Designing a minibinder against the toxin RelE2

RelE2 from Caulobacterales belongs to the RelE family of bacterial toxins. Its binding site in this study was a patch of strands, bordered by helices and loops, where nonpolar and aromatic side chains lay beside a cluster of arginines.

Target sequence: MAQVVWTWRALADLTAIRDYIGQFSPLAAQRMALRLKTAADSLAEYPERGRLATATLRELVVVPPYVIRYYVADGLVHIVRIRHAARL

Starting binder, 93 residues: DPDLEDEFIILAFKLIKLVQPADPNDPESRRYYFRRFMRKAREDMRKVRRIAGGDEEILEEAREALRAVYRYLRRYGPFEGYAERFLRFIERQ

Structure prediction before any mutation:
């Protein structure tokens, strides 16, 4: 069973998303942050769930419009970025 | 290139992980891990320069990722003194 580790950049991405949505709706921001965190954490049981974006990077696309970018190494899932799909 | 940007984040994160095992209260431990950190950083940047082939935009993206590592070293007290050496390395890349 893999463990999930967040890079500093992925945490910053999550915070930025929460802050942006929170300007319009604090409740929607909280819900989106929870959805993103829950989706990322689910990779512990299914590390290969996301499709390959490069030889190293995978994408999990289940929380539109956001994409969770990650890689698997050393028995760990590393959450690298949370990007907006339109900005890929 | 978002794929390259994210690959450079991975590179930077691996460098940060290299110094995390150091004993913050043991100067020999700090020196040992920083030496390994610098060896890895030099190897990584040789590969990045080969891939970039002189493309300054790619090199600047790599430098930005390394500046995040510099900020980590500076903020993480036991390595503050090493941070300035690493910054000079970044500036030469």
């Amino acid at each position: 069973m893999a463990q999930v580790v967040w890079t500093w950049r992925a945490l910053a991405d999550l915070t930025a998303i929460r802050d942006y949505i929170g300007q319009f709706s604090p409740l929607a921001a909280q819900r989106m942050a929870l959805r993103l965190k829950t989706a990322a954490d689910s990779l512990a049981e299914y590390p290969e769930r996301g499709r390959l974006a490069t030889a190293t990077l995978r994408e999990l696309v289940v929380v539109p419009p956001y994409v969770i970018r990650y890689y698997v190494a050393d028995g760990l899932v590393h959450i690298v970025r949370i990007r907006h799909a339109a900005r890929l | 290139d978002p794929d390259l940007e994210d690959e450079f984040i991975i590179l930077a994160f691996k460098l940060i992980k290299l110094v995390q095992p150091a004993d913050p209260n043991d100067p020999e431990s700090r020196r040992y891990y920083f030496r390994r950190f610098m060896r890895k950083a030099r190897e990584d940047m040789r590969k990045v320069r080969r891939i970039a082939g002189g493309d300054e935009e790619i090199l600047e993206e790599a430098r930005e990722a390394l500046r995040a590592v510099y900020r980590y070293l500076r903020r993480y007290g036991p390595f503050e003194g090493y941070a300035e050496r690493f910054l000079r390395f970044i500036e030469r890349q």

All structures and outcomes here are a model's predictions, plausible but untested by experiment. Each trial applied edits to the best design so far, called the incumbent.

Trial 1 changed the binder's aspartate 6 to glutamate and alanine 68 to leucine. Asp6, in helix 1, had formed salt bridges with target Arg69, Arg81 and Arg83, while Ala68, in helix 3, touched target Trp8. The prediction was that this variant bound far worse. No reliable pose emerged, and either larger side chain may have crowded the interface.

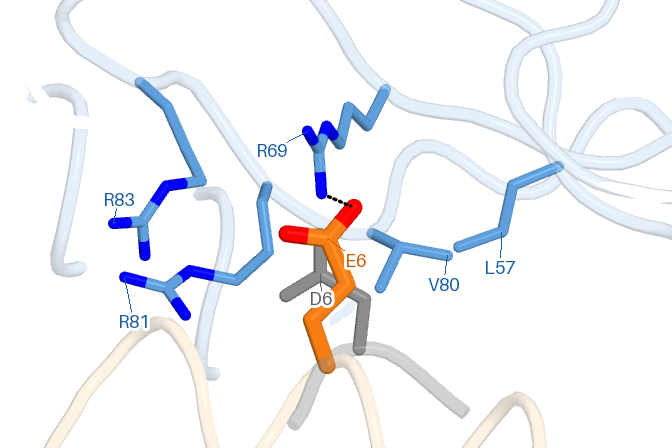
Aspartate 6 to glutamate, with the old side chain gray, the new one orange, and target residues including Arg69, Arg81 and Arg83 blue. Throughout, dashed lines are the polar contacts of just the one model drawn; only those that persist from model to model count as bonds in the text.

Trial 2 changed aspartate 6 to tryptophan and alanine 12 to leucine, replacing contacts with the target's arginines and Trp8, respectively. The variant was expected to bind far less tightly than the incumbent. Its placement was uncertain, but lost charge and added bulk were both plausible causes.

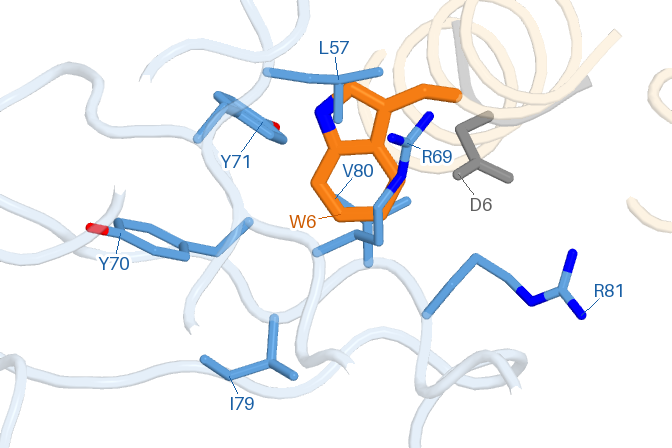
Aspartate 6 to tryptophan, overlaid on the earlier pose near target Leu57, Arg69 and Arg81.

Trial 3 changed glutamate 5 to isoleucine, aspartate 6 to glutamine and isoleucine 10 to methionine. Both acids had paired with target arginines, and Ile10 had rested against target Leu57, Tyr71 and Val80. In the model, the variant behaved as a severely compromised binder. It found no convincing position, perhaps because neutral side chains could not balance the arginines' charge.

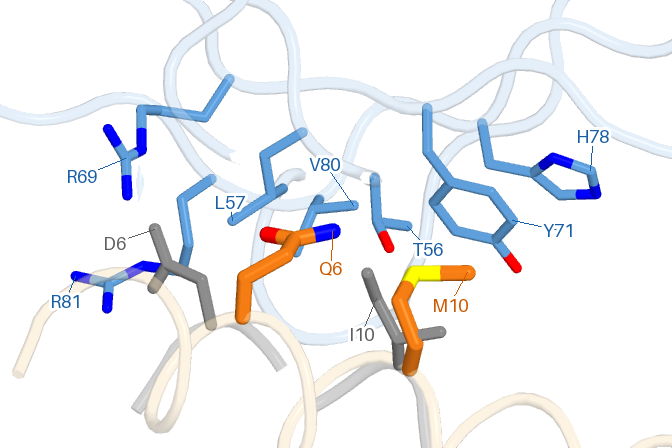
Aspartate 6 to glutamine and isoleucine 10 to methionine, overlaid near target Leu57, Arg69 and Tyr71.

Trial 4 changed aspartate 6 to asparagine at the arginine cluster, and phenylalanine 13 to methionine beside target Val5, Thr7, Trp8 and His78. Predicted recognition of the target was far poorer, with no dependable pose. Asparagine preserved aspartate's shape without its charge, suggesting that charge mattered, although losing the aromatic ring could also have contributed.

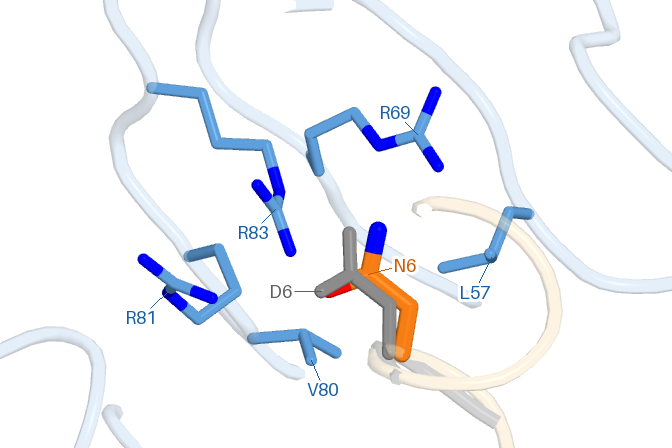
Aspartate 6 to asparagine, overlaid near target Arg69, Arg81 and Arg83.

Trial 5 changed aspartate 3 to asparagine, glutamate 7 to arginine and phenylalanine 13 to leucine. Asp3 had paired with target Arg69, Glu7 had hydrogen-bonded to target Thr54, and Phe13 had lain against target Trp8 and His78. The computed result was much worse binding. The contacts were unresolved, but a less acidic helix probably suited this basic site poorly.

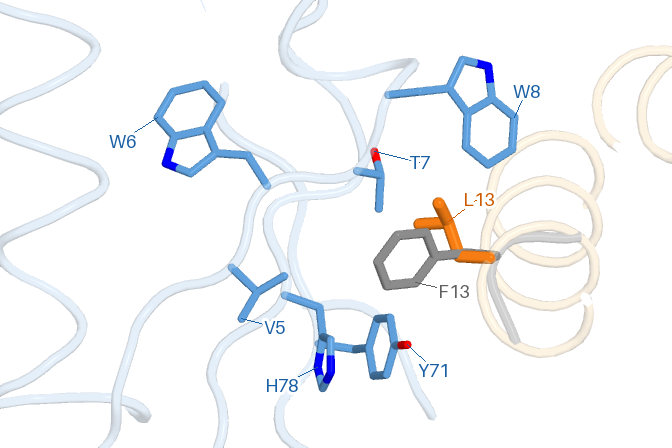
Phenylalanine 13 to leucine, overlaid near target Val5, Trp8 and His78.

Trial 6 changed proline 2 to alanine and isoleucine 10 to glutamate. Pro2 had touched target Leu88, and Ile10 had covered target Leu57, Tyr71 and Val80. The variant was predicted to bind far less tightly than the incumbent and could not be placed reliably. Burying a carboxylate against that nonpolar patch would probably have been costly.

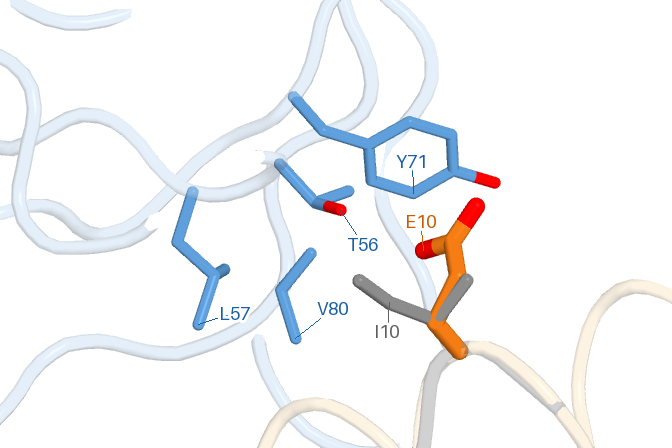
Isoleucine 10 to glutamate, overlaid near target Leu57, Tyr71 and Val80.

Trial 7 changed isoleucine 10 to valine on the same patch, and phenylalanine 13 to histidine beside target Val5, Thr7, Trp8 and His78. The modelled variant behaved as an improved binder and became the incumbent. Val10 kept the patch and added target Thr56, while His13 touched target Thr7 and Tyr71 and hydrogen-bonded to target His78. Binder Glu7 gained hydrogen bonds to target Thr56, and binder Glu5 a salt bridge to target Arg9, although Asp6 and Glu7 left target Leu57. The smaller side chains may together have let the helix settle into better polar contacts.

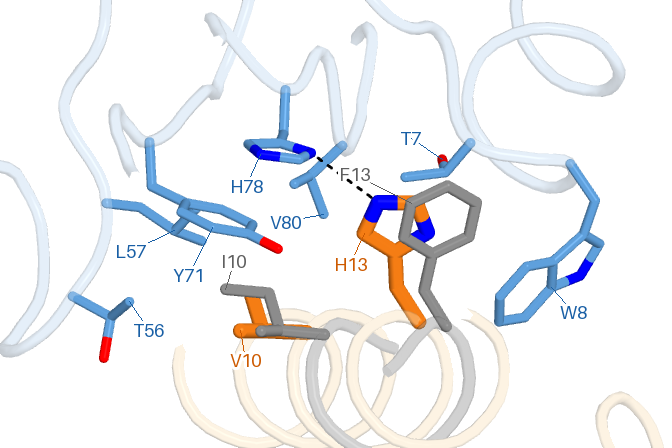
Phenylalanine 13 to histidine and isoleucine 10 to valine, with target Thr56, Tyr71 and His78.

Trial 8 changed proline 2 to leucine, glutamate 7 to glutamine and alanine 68 to lysine. Pro2's backbone had hydrogen-bonded to target Arg83, Glu7 had engaged target Thr54 and Thr56, and Ala68 had touched target Trp8. Computed recognition was much poorer, leaving no trustworthy pose. Weakened hydrogen bonds or added positive charge may have been responsible.

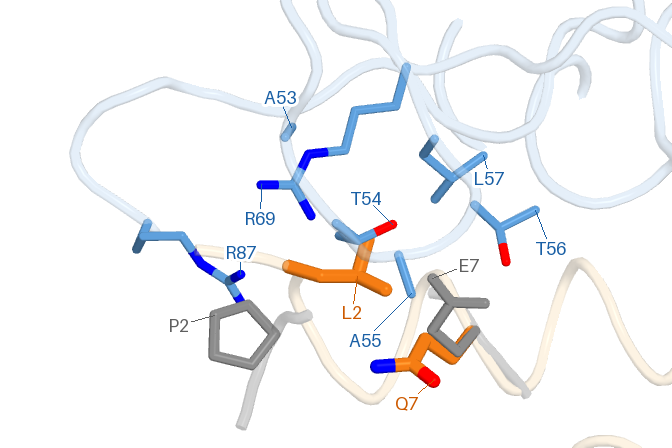
Proline 2 to leucine and glutamate 7 to glutamine, overlaid near target Thr54, Thr56 and Arg87.

Trial 9 changed proline 2 to alanine, next to target Arg83, and aspartate 3 to glutamate, next to target Thr54 and Arg69. The prediction here was worse binding. Ala2 only grazed the target, Glu3 kept target Thr54 but lost the salt bridge to Arg69, and binder Glu7 lost its bond to the backbone of target Thr56. Since charge was conserved, the acid's length may have mattered.

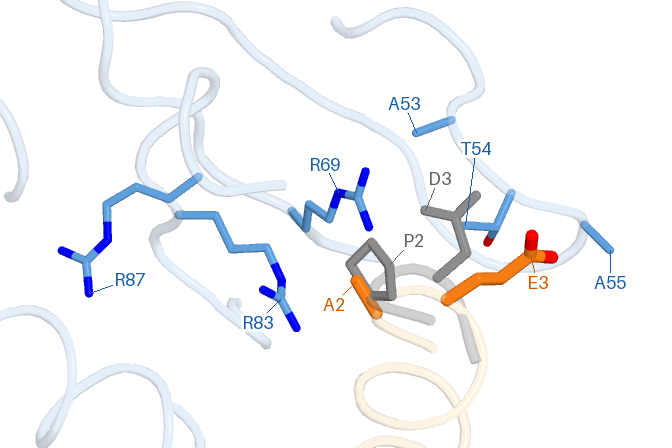
Aspartate 3 to glutamate and proline 2 to alanine, with target Thr54, Arg69 and Arg83.

Trial 10 changed aspartate 6 to tyrosine and isoleucine 9 to methionine. Asp6 had held the arginine cluster, and Ile9 had nestled against target Trp8, Arg9 and Val80. The variant was expected to bind far more weakly than the incumbent. No clear pose resulted, plausibly because tyrosine could not replace the salt bridges.

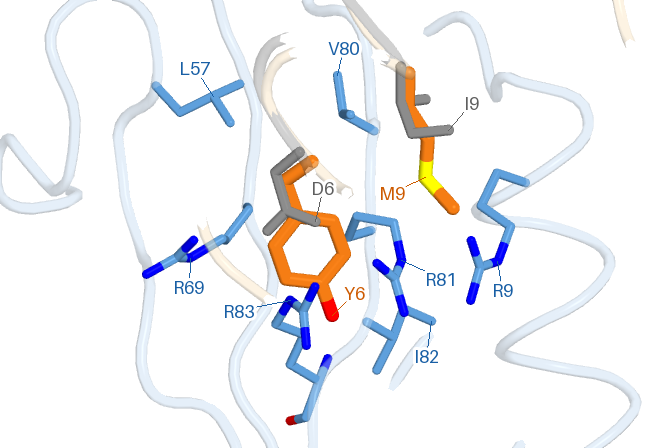
Aspartate 6 to tyrosine and isoleucine 9 to methionine, overlaid near target Arg69, Val80 and Arg81.

Trial 11 changed proline 2 to aspartate, isoleucine 9 to aspartate and lysine 14 to methionine. On the target, the old residues had met Arg83, the surface around Trp8 and Val80, and Tyr71, respectively. The variant behaved as a badly compromised binder in the model, its position uncertain. Extra acid apparently could not make up for lost packing.

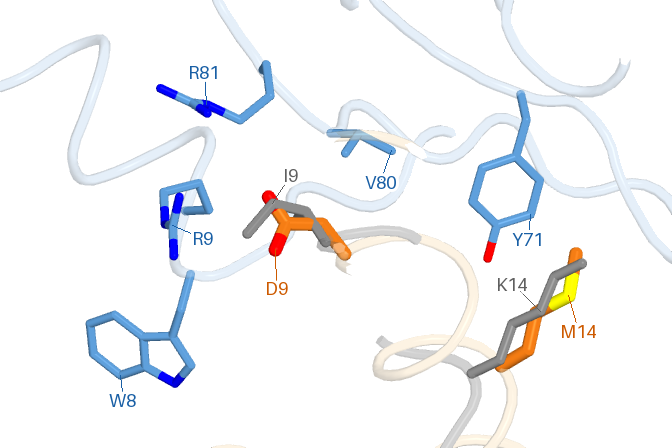
Isoleucine 9 to aspartate and lysine 14 to methionine, with target Trp8, Tyr71 and Val80.

Trial 12 changed lysine 17 to methionine, alanine 65 to asparagine and glutamate 80 to arginine. Lys17 had only brushed target Leu76 and His78, while binder Ala65 in helix 3 and Glu80 in helix 4 made no lasting target contact. Predicted recognition was far better, and this variant became the incumbent. Met17 settled against target His78 and Asn65 against target Trp8, while binder Arg80 had no regular partner on the target. Fuller packing around those rings was a likely reason, though no single edit could be credited.

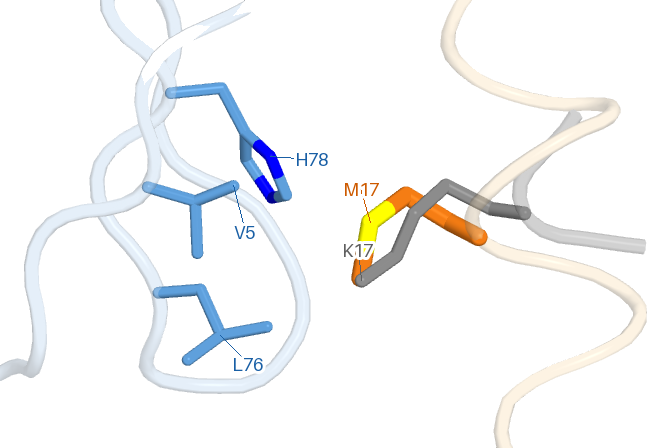
Lysine 17 to methionine, with target Val5, Leu76 and His78.

Trial 13 changed aspartate 6 to asparagine and asparagine 65 to threonine, altering contacts with the target's arginines and Trp8. The model's verdict was far worse binding, without a credible pose. As in trial 4, neutralizing Asp6 was the likely cause, but it was not isolated.

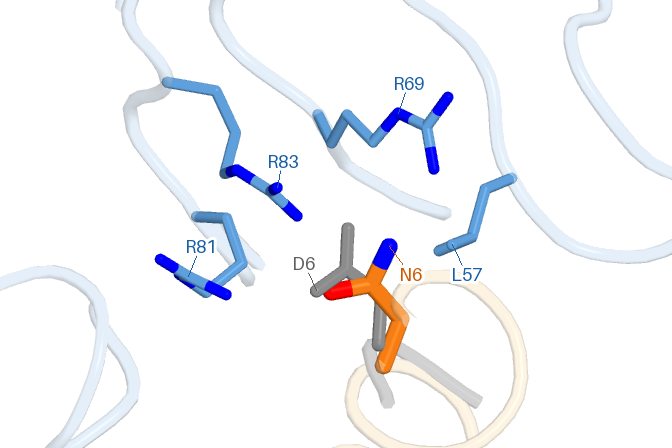
Aspartate 6 to asparagine, with target Arg69, Arg81 and Arg83.

Trial 14 changed glutamate 5 to tyrosine and asparagine 65 to valine. Glu5 had by then bridged target Arg9, Arg81 and Arg83, and Asn65 had lain on target Trp8. The variant was predicted to bind less tightly than the incumbent. Tyr5 leaned on and hydrogen-bonded to target Arg9, Val65 scarcely reached target Trp8, and binder Pro2 left target Leu88. The new contacts probably did not repay the lost salt bridges and packing.

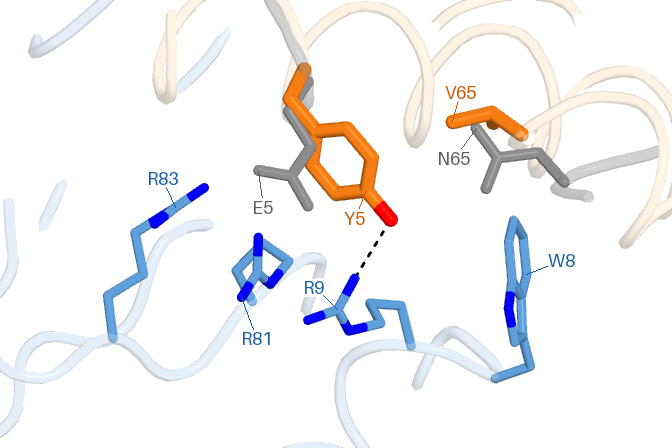
Glutamate 5 to tyrosine and asparagine 65 to valine, with target Trp8, Arg9, Arg81 and Arg83.

Trial 15 changed histidine 13 to phenylalanine, isoleucine 16 to phenylalanine and glycine 77 to proline. His13 had hydrogen-bonded to target His78, Ile16 had touched target Trp8, and Gly77, in a binder loop, had no persistent target contact. The modelled variant behaved as a greatly weakened binder. Both phenylalanines met target Trp8, but binder Ile9 and Ala12 lost it, and hydrogen bonds to target His78 and the Thr56 backbone disappeared. The rings may have displaced the helix.

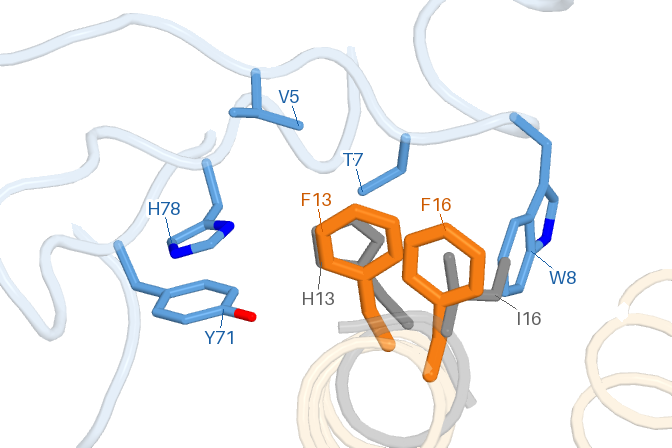
Histidine 13 and isoleucine 16 each to phenylalanine, with target Trp8, Tyr71 and His78.

Trial 16 changed proline 2 to alanine and isoleucine 16 to arginine, replacing contacts with target Leu88 and Trp8. Recognition was predicted to be far poorer. Ala2's backbone hydrogen-bonded to target Arg83 and Arg16 still touched target Trp8, but binder Ile9, Ala12 and Asn65 all lost that ring. The long, charged side chain may have disrupted the packing around it.

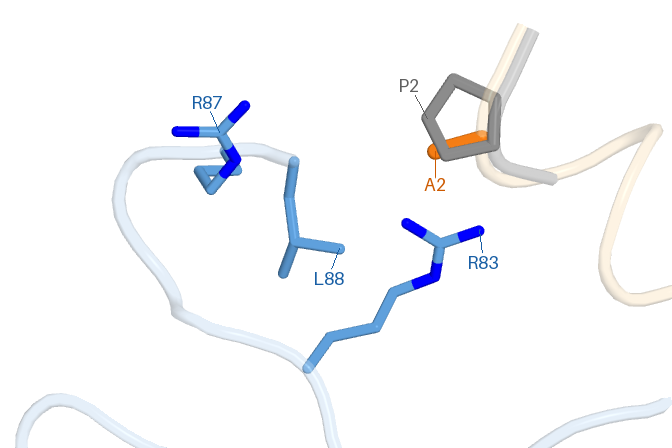
Proline 2 to alanine, with target Arg83, Arg87 and Leu88.

Trial 17 changed aspartate 3 to arginine and lysine 14 to phenylalanine. Asp3 had paired with target Arg69, and Lys14 had rested on target Tyr71. The computed outcome was much worse binding. No secure pose was found, possibly because an attraction to Arg69 had become a repulsion.

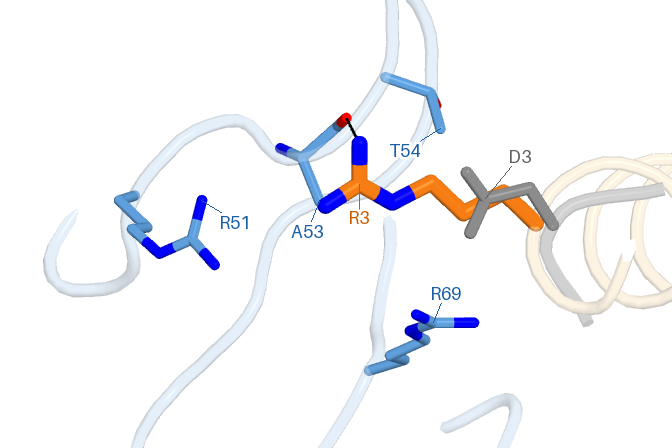
Aspartate 3 to arginine, with target Arg51, Thr54 and Arg69.

Trial 18 changed glutamate 5 to aspartate, aspartate 6 to tyrosine and asparagine 65 to leucine. The acids had engaged the target's arginines, and Asn65 its Trp8. The variant was expected to bind far less tightly than the incumbent. Its contacts were undetermined, but shortening one acid and removing its neighbour probably undid the salt-bridge network.

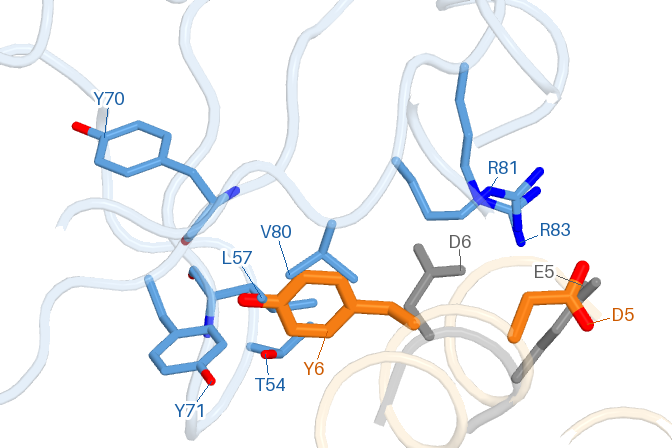
Aspartate 6 to tyrosine and glutamate 5 to aspartate, overlaid near target Leu57, Arg81 and Arg83.

The best design came from trial 12 and was predicted to bind far better than the start. It carried Val10 and His13 from trial 7, together with Met17, Asn65 and Arg80.

Final binder: DPDLEDEFIVLAHKLIMLVQPADPNDPESRRYYFRRFMRKAREDMRKVRRIAGGDEEILEEARENLRAVYRYLRRYGPFRGYAERFLRFIERQ

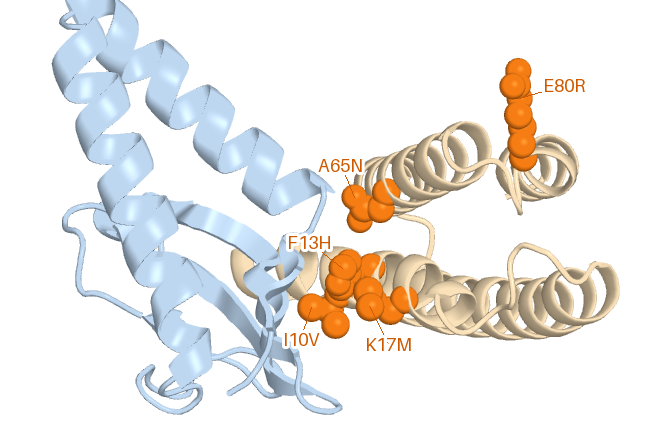
The final complex, with the target pale blue, the binder pale orange and side chains differing from the start as orange spheres.

The predictions favored a binder whose first helix carried most of the interface and began with acids: Asp3, Glu5 and Asp6 for the target's arginines, and Glu7 for its Thr54 and Thr56. Farther along, they favored nonpolar Ile9 and compact Val10 over target Val80, Lys14 against target Tyr71, and hydrogen-bonding His13 with flexible Met17 at target His78. Target Trp8 was best surrounded by the binder's small or medium Ile9, Ala12, Ile16, Asn65 and Ala68. Although edits were never tested singly, the predictions argued against replacing binder Asp6, even with glutamate, removing or reversing the neighbouring negative charges, placing acids at positions 9 or 10, and crowding target Trp8 with bulky or positive side chains.